Target: DUF4144 domain-containing protein, from *Thaumasiovibrio subtropicus*.

Target sequence: MIGTPQWPCILKLEGDDELLYLHDAQTFVDECKALMTTAGDRVIDSMGQSYSIDLNGEDTPILSPLKTVYTAYQLSQLIQAHEFSKAQVCLTKIQFAAVADAIAALAFSE

Starting binder, a 69-residue minibinder: SEEERFLEKFEPVLENIRSKIDQGRYKRARNITLASIEVTKQKDYYFKDRLLYILYTTLAEILIKEANQ

The structures here are computed models, and each verdict on binding is a prediction drawn from a score of the modeled interface, not a measurement.

## Variant 1: K27H/R28L/V39F

This triple edit on helix 2 of the binder was predicted to be severely damaging, so the starting design stayed the working design. R28 had formed salt bridges with the target's D16 and E18 and an H-bond to the backbone of E18. K27 lay near the target's S85, and V39 packed against its M36. The variant gave no reliable pose, so its new contacts cannot be read. Leucine cannot replace arginine's charge beside two acids, which probably hurt, but the edits were not separated.

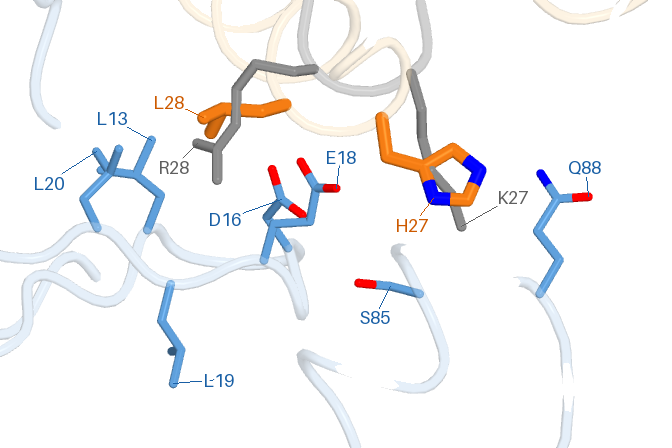
Close-up of R28L and K27H, with the old side chains gray, the new ones orange and the target's residues blue, including D16, E18 and S85. In every panel, a dashed line is a polar contact in that particular model; some don't hold up in repeat predictions, and the text doesn't count them.

## Variant 2: R25I/V39P/T40P

Predicted affinity fell sharply, and the edits were dropped. R25, in the loop before helix 2, had made a salt bridge with the target's E18. V39 rested on the target's M36, with T40 at the edge of the same residue. No dependable pose came back. Two prolines inside a helix would be expected to disturb it, and isoleucine gave up the charge at 25; the model cannot say which mattered more.

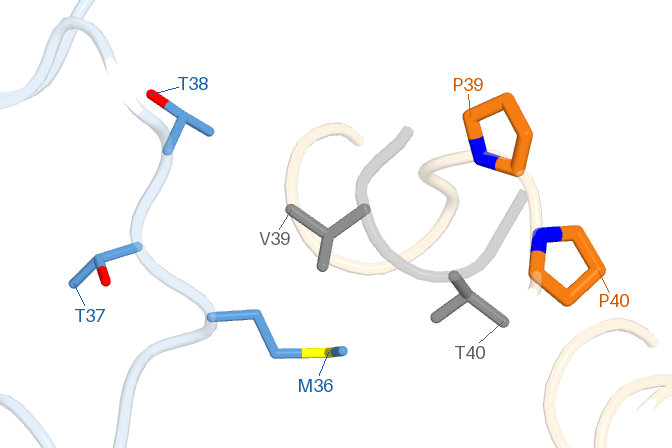
Close-up of V39P and T40P, laid onto the earlier design's pose, near the target's M36, T37 and T38.

## Variant 3: S36M/V39F/T40W

By the score this variant was far inferior to the working design, which was kept. All three positions are on helix 2 and face the target's M36: S36 and V39 packed on it, while T40 made only slight contact. The edits made all three side chains larger, and the interface was no longer modeled with confidence. Crowding is a plausible reason, though the result does not show which residue caused it.

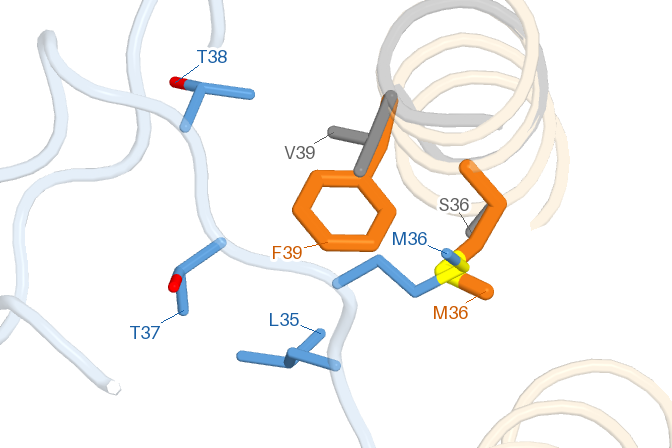
Close-up of V39F and S36M, laid onto the earlier design's pose, near the target's L35, M36, T37 and T38.

## Variant 4: F10W/R28I/I32M

The variant was predicted to bind much worse, and the working design did not change. F10 on helix 1 had packed on the target's M36, I32 on helix 2 had packed on its L35, and R28 had paired with D16 and E18. The new contacts could not be resolved. Isoleucine at 28, like leucine before it, offers no charge to the target's acids, a likely handicap; the effects of the other two edits remain unknown.

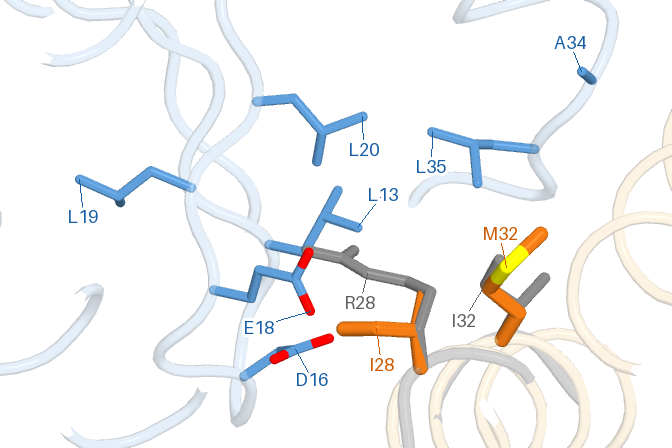
Close-up of R28I and I32M, laid onto the earlier design's pose, near the target's D16, E18 and L35.

## Variant 5: F10L/R25L/K27R

Predicted affinity fell, less drastically than in the variants above, and the edits were not kept. L10 made only marginal contact with the target's M36, where F10 had packed well. L25 had no lasting contact in place of the salt bridge with E18. There were gains too: the side chain of R27 made an H-bond to the backbone of the target's S85, F6 packed on M36, and K9 made H-bonds to the backbone of C32 and L35. These apparently did not make up for the losses at 10 and 25.

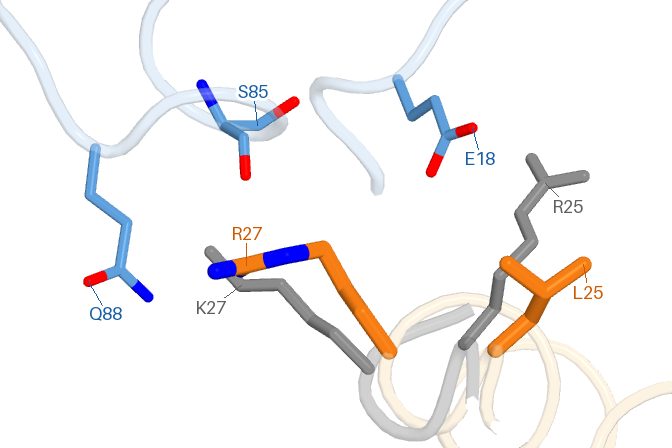
Close-up of K27R and R25L near the target's E18, S85 and Q88.

## Variant 6: A35I

This single edit on helix 2 was predicted to be damaging, and the working design kept its alanine. A35 had sat at the margin of the target's M36 and T38. I35 touched the same two residues just as lightly and also reached E14. The bulkier side chain found no real packing, and its nonpolar surface gains little beside an acid, which may be part of the reason.

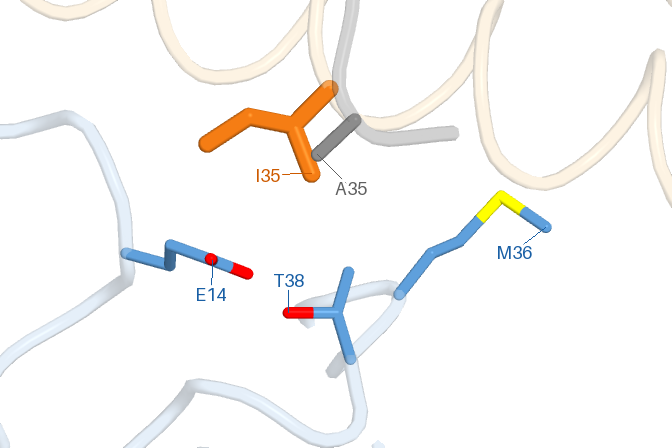
Close-up of A35I near the target's E14, M36 and T38.

## Variant 7: A35G

Going the other way in size was also inferior by the score, and A35 stayed. G35 kept the same slight contacts with the target's M36 and T38, so the contacts do not explain the drop. Glycine makes a helix more flexible, and that is a possible cause.

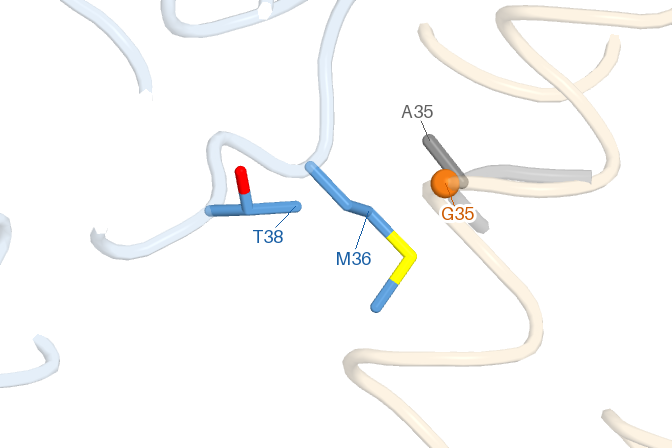
Close-up of A35G near the target's M36 and T38.

## Variant 8: R25W

Tested alone, this loop edit brought a large fall in predicted affinity, and R25 was retained. Arginine had formed a salt bridge with the target's E18; tryptophan kept no steady contact with the target at all. The likely reason is the lost charge pair, which an uncharged aromatic ring cannot replace.

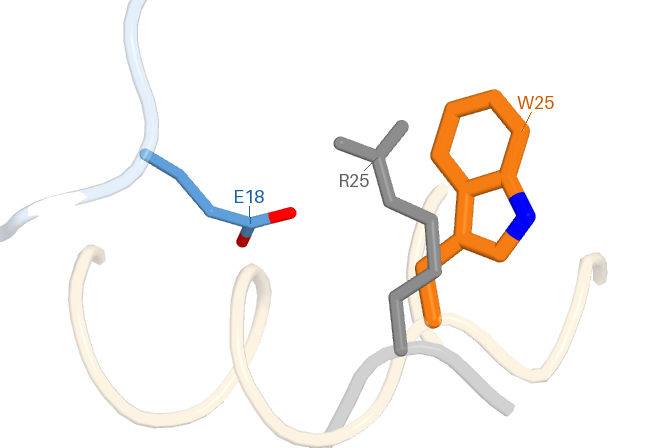
Close-up of R25W near the target's E18.

## Variant 9: R25G/N31D/Y45F

The combination was predicted to bind far worse, leaving the working design as it was. R25 had its salt bridge with the target's E18, N31 on helix 2 had an H-bond to D16, and Y45, in the loop after helix 2, only grazed M36. No trustworthy pose emerged. Glycine removed a positive charge and aspartate placed a negative one near the target's D16; both changes run against the charge of this region, but their shares cannot be divided.

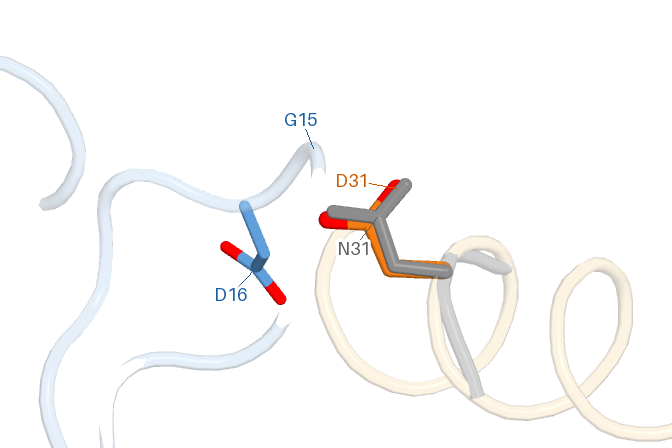
Close-up of N31D, laid onto the earlier design's pose, near the target's G15 and D16.

## Variant 10: R28K

This edit was predicted to be advantageous, and K28 was carried into the working design. Lysine kept the salt bridge with the target's D16 and still packed on E18, but lost arginine's salt bridge and backbone H-bond there. N31 also lost its H-bond to D16. The contact list therefore got shorter while the score improved, and the contacts do not explain why. What they do show is that the positive charge was preserved.

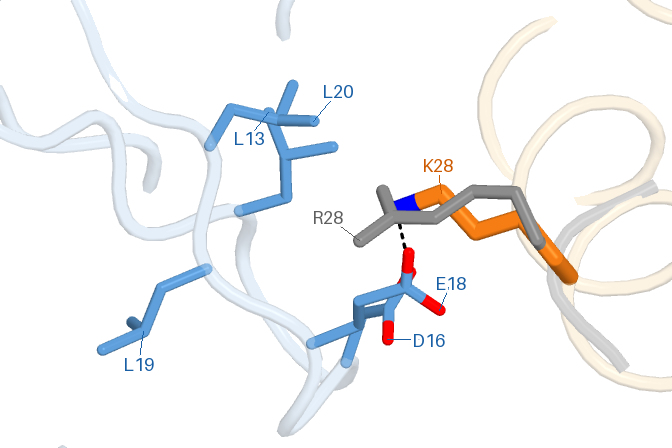
Close-up of R28K near the target's D16, E18 and L20.

## Variant 11: N31D

On the new working design, this edit alone was predicted to be severely damaging, and N31 was kept. Asparagine had packed against the target's D16; aspartate put a like charge close to it. Repulsion between the two acids is the probable cause. K28 also lost its packing on E18, and V39 its packing on T38.

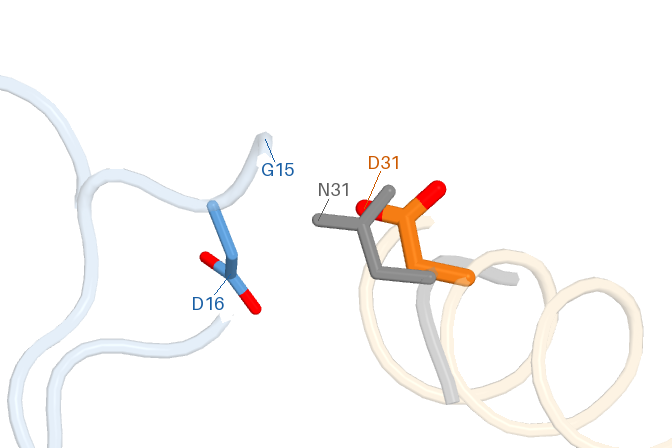
Close-up of N31D near the target's G15 and D16.

## Variant 12: P12I/K41G/Y56N

Predicted affinity rose, and all three edits joined the working design. On helix 1, P12 had only brushed the target's K33 and A34, while I12 packed on A34. Positions 41, on helix 2, and 56, on helix 3, had no steady target contact before or after. Elsewhere, F6 now packed on M36 and K9 made H-bonds to the backbone of C32 and L35, while K28 lost its packing on E18 and V39 its packing on T38. The added nonpolar contact at 12 may have helped, but the edits were never tested apart.

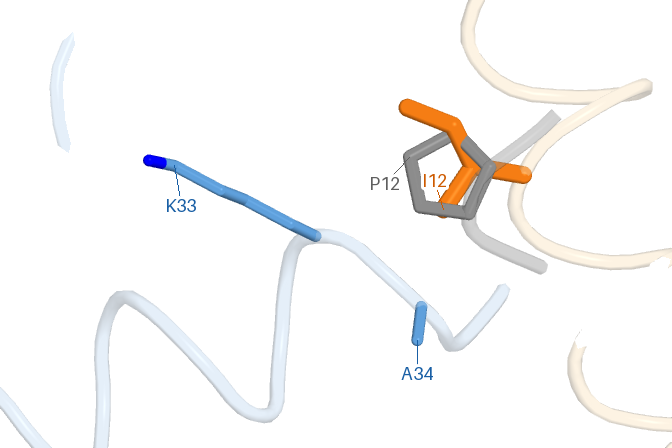
Close-up of P12I near the target's K33 and A34.

## Variant 13: K43Y

The edit was tolerated, with essentially no change in predicted affinity, and K43 stayed. This loop position had no steady contact with the target as either lysine or tyrosine, which fits the neutral result.

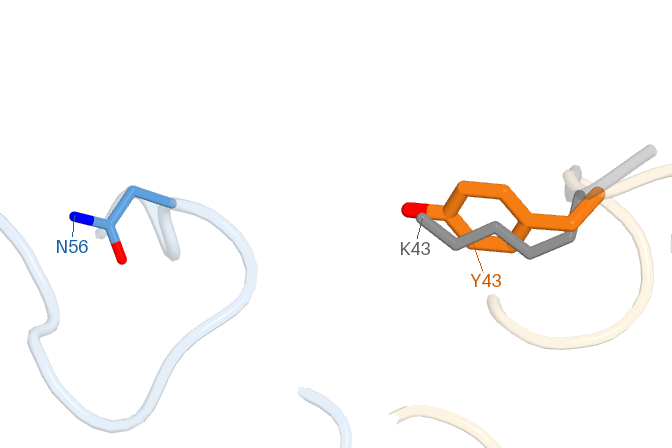
Close-up of K43Y near the target's N56.

## Variant 14: R5K

The score hardly moved, and the working design kept R5. Near the start of helix 1, arginine had packed on the target's E58; lysine only skimmed G57. Both carry a positive charge, and the contact lost seems to have counted for little.

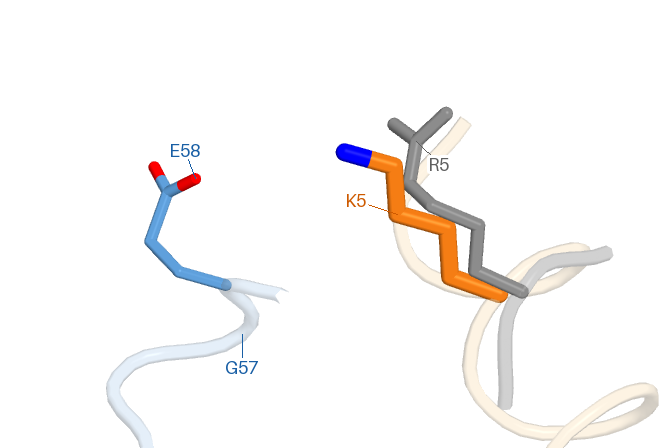
Close-up of R5K near the target's G57 and E58.

## Variant 15: I12G/K28R/S36I

This variant was predicted to bind far worse, and none of its edits was kept. G12 retained only a trace of the packing on the target's A34. R28 held the salt bridge with D16 and added a backbone H-bond at E18 and packing on E18 and L20. I36 packed on M36, which S36 had merely touched, yet F10 and V13 both lost their packing there. The loss of nonpolar contact from helix 1 may outweigh the local gains, although the three edits cannot be told apart.

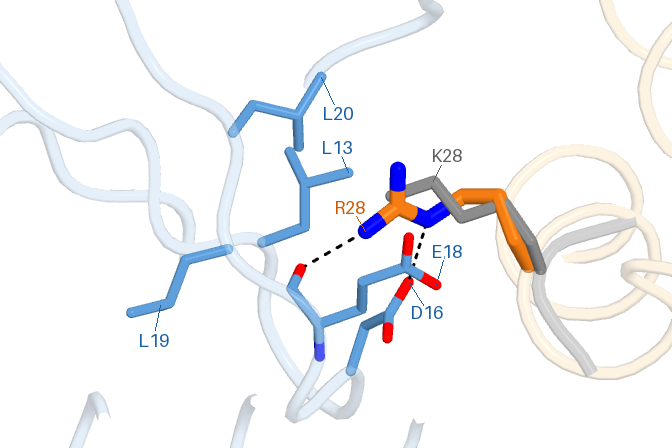
Close-up of K28R near the target's D16, E18 and L20.

## Variant 16: E38K

Reversing this charge on helix 2 was about neutral by the score, and E38 remained. Glutamate had sat near the target's E14, a like charge, while packing on T38. Lysine formed a salt bridge with E14 but no longer packed on T38. The better charge match may have been offset by that lost packing.

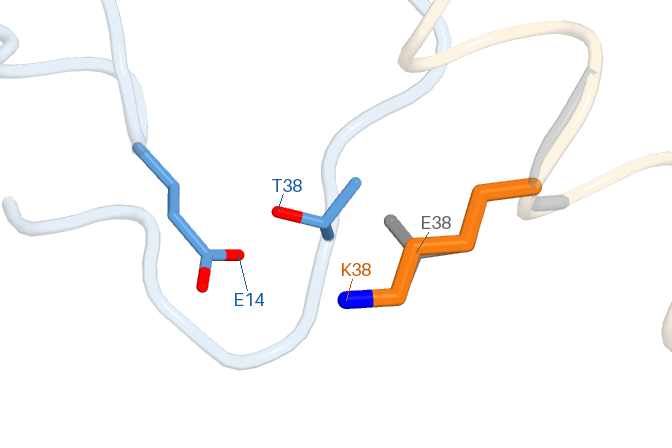
Close-up of E38K near the target's E14 and T38.

## Variant 17: V39Y

The larger aromatic side chain was tolerated, at no clear gain or loss, and V39 was kept. Valine had packed on the target's M36; tyrosine did the same and reached L55 as well. The extra contact brought no predicted benefit.

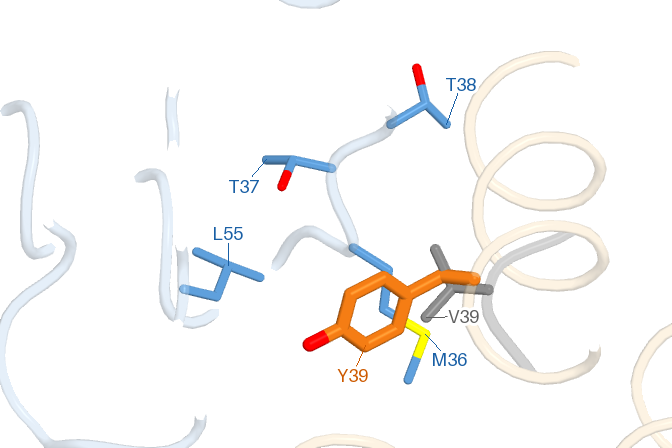
Close-up of V39Y near the target's M36, T38 and L55.

## Final design

The best design overall was the working design set by variant 12, which carries P12I/R28K/K41G/Y56N relative to the start. It was predicted to bind far better than the starting design, with a confidently modeled interface.

Final binder: SEEERFLEKFEIVLENIRSKIDQGRYKKARNITLASIEVTGQKDYYFKDRLLYILNTTLAEILIKEANQ

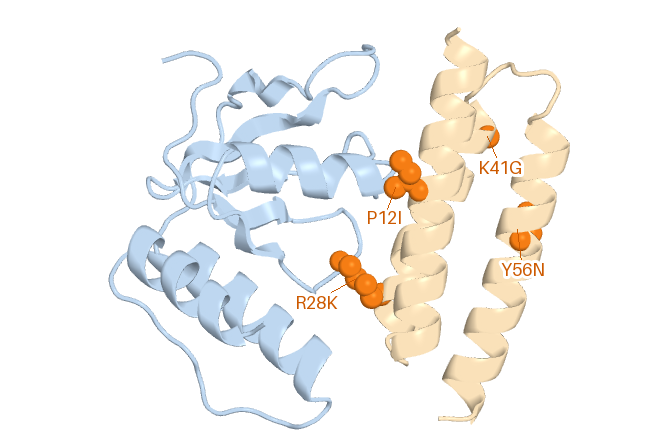
The whole final complex, with the target pale blue, the binder pale orange, and the side chains that differ from the start shown as orange spheres.

## What this target wants from a binder

The predictions favor a nonpolar patch flanked by positive charge. Around the target's A34, L35 and M36, the final design places F6, F10, I12, V13, I32 and V39. Keeping nonpolar side chains there is the safer choice, though the evidence for F10, I12 and I32 comes only from combined edits. Position 39 accepted tyrosine as well as valine; the failures with phenylalanine or proline there came in combinations.

Beside the target's acids D16 and E18, position 25 should stay arginine: every replacement tried was uncharged and scored worse, including tryptophan alone. Position 28 needs a positive charge, with lysine favored over arginine in the one direct comparison. Position 31 should stay a neutral asparagine, since aspartate alone was strongly disfavored next to D16.

Position 35 is best left as alanine, as both a larger and a smaller residue scored worse. Positions 5, 38 and 43 were forgiving of the single edits tried. Above all, avoid adding negative charge near D16, giving up the positive charge at 25, or enlarging several helix 2 residues over M36 at once.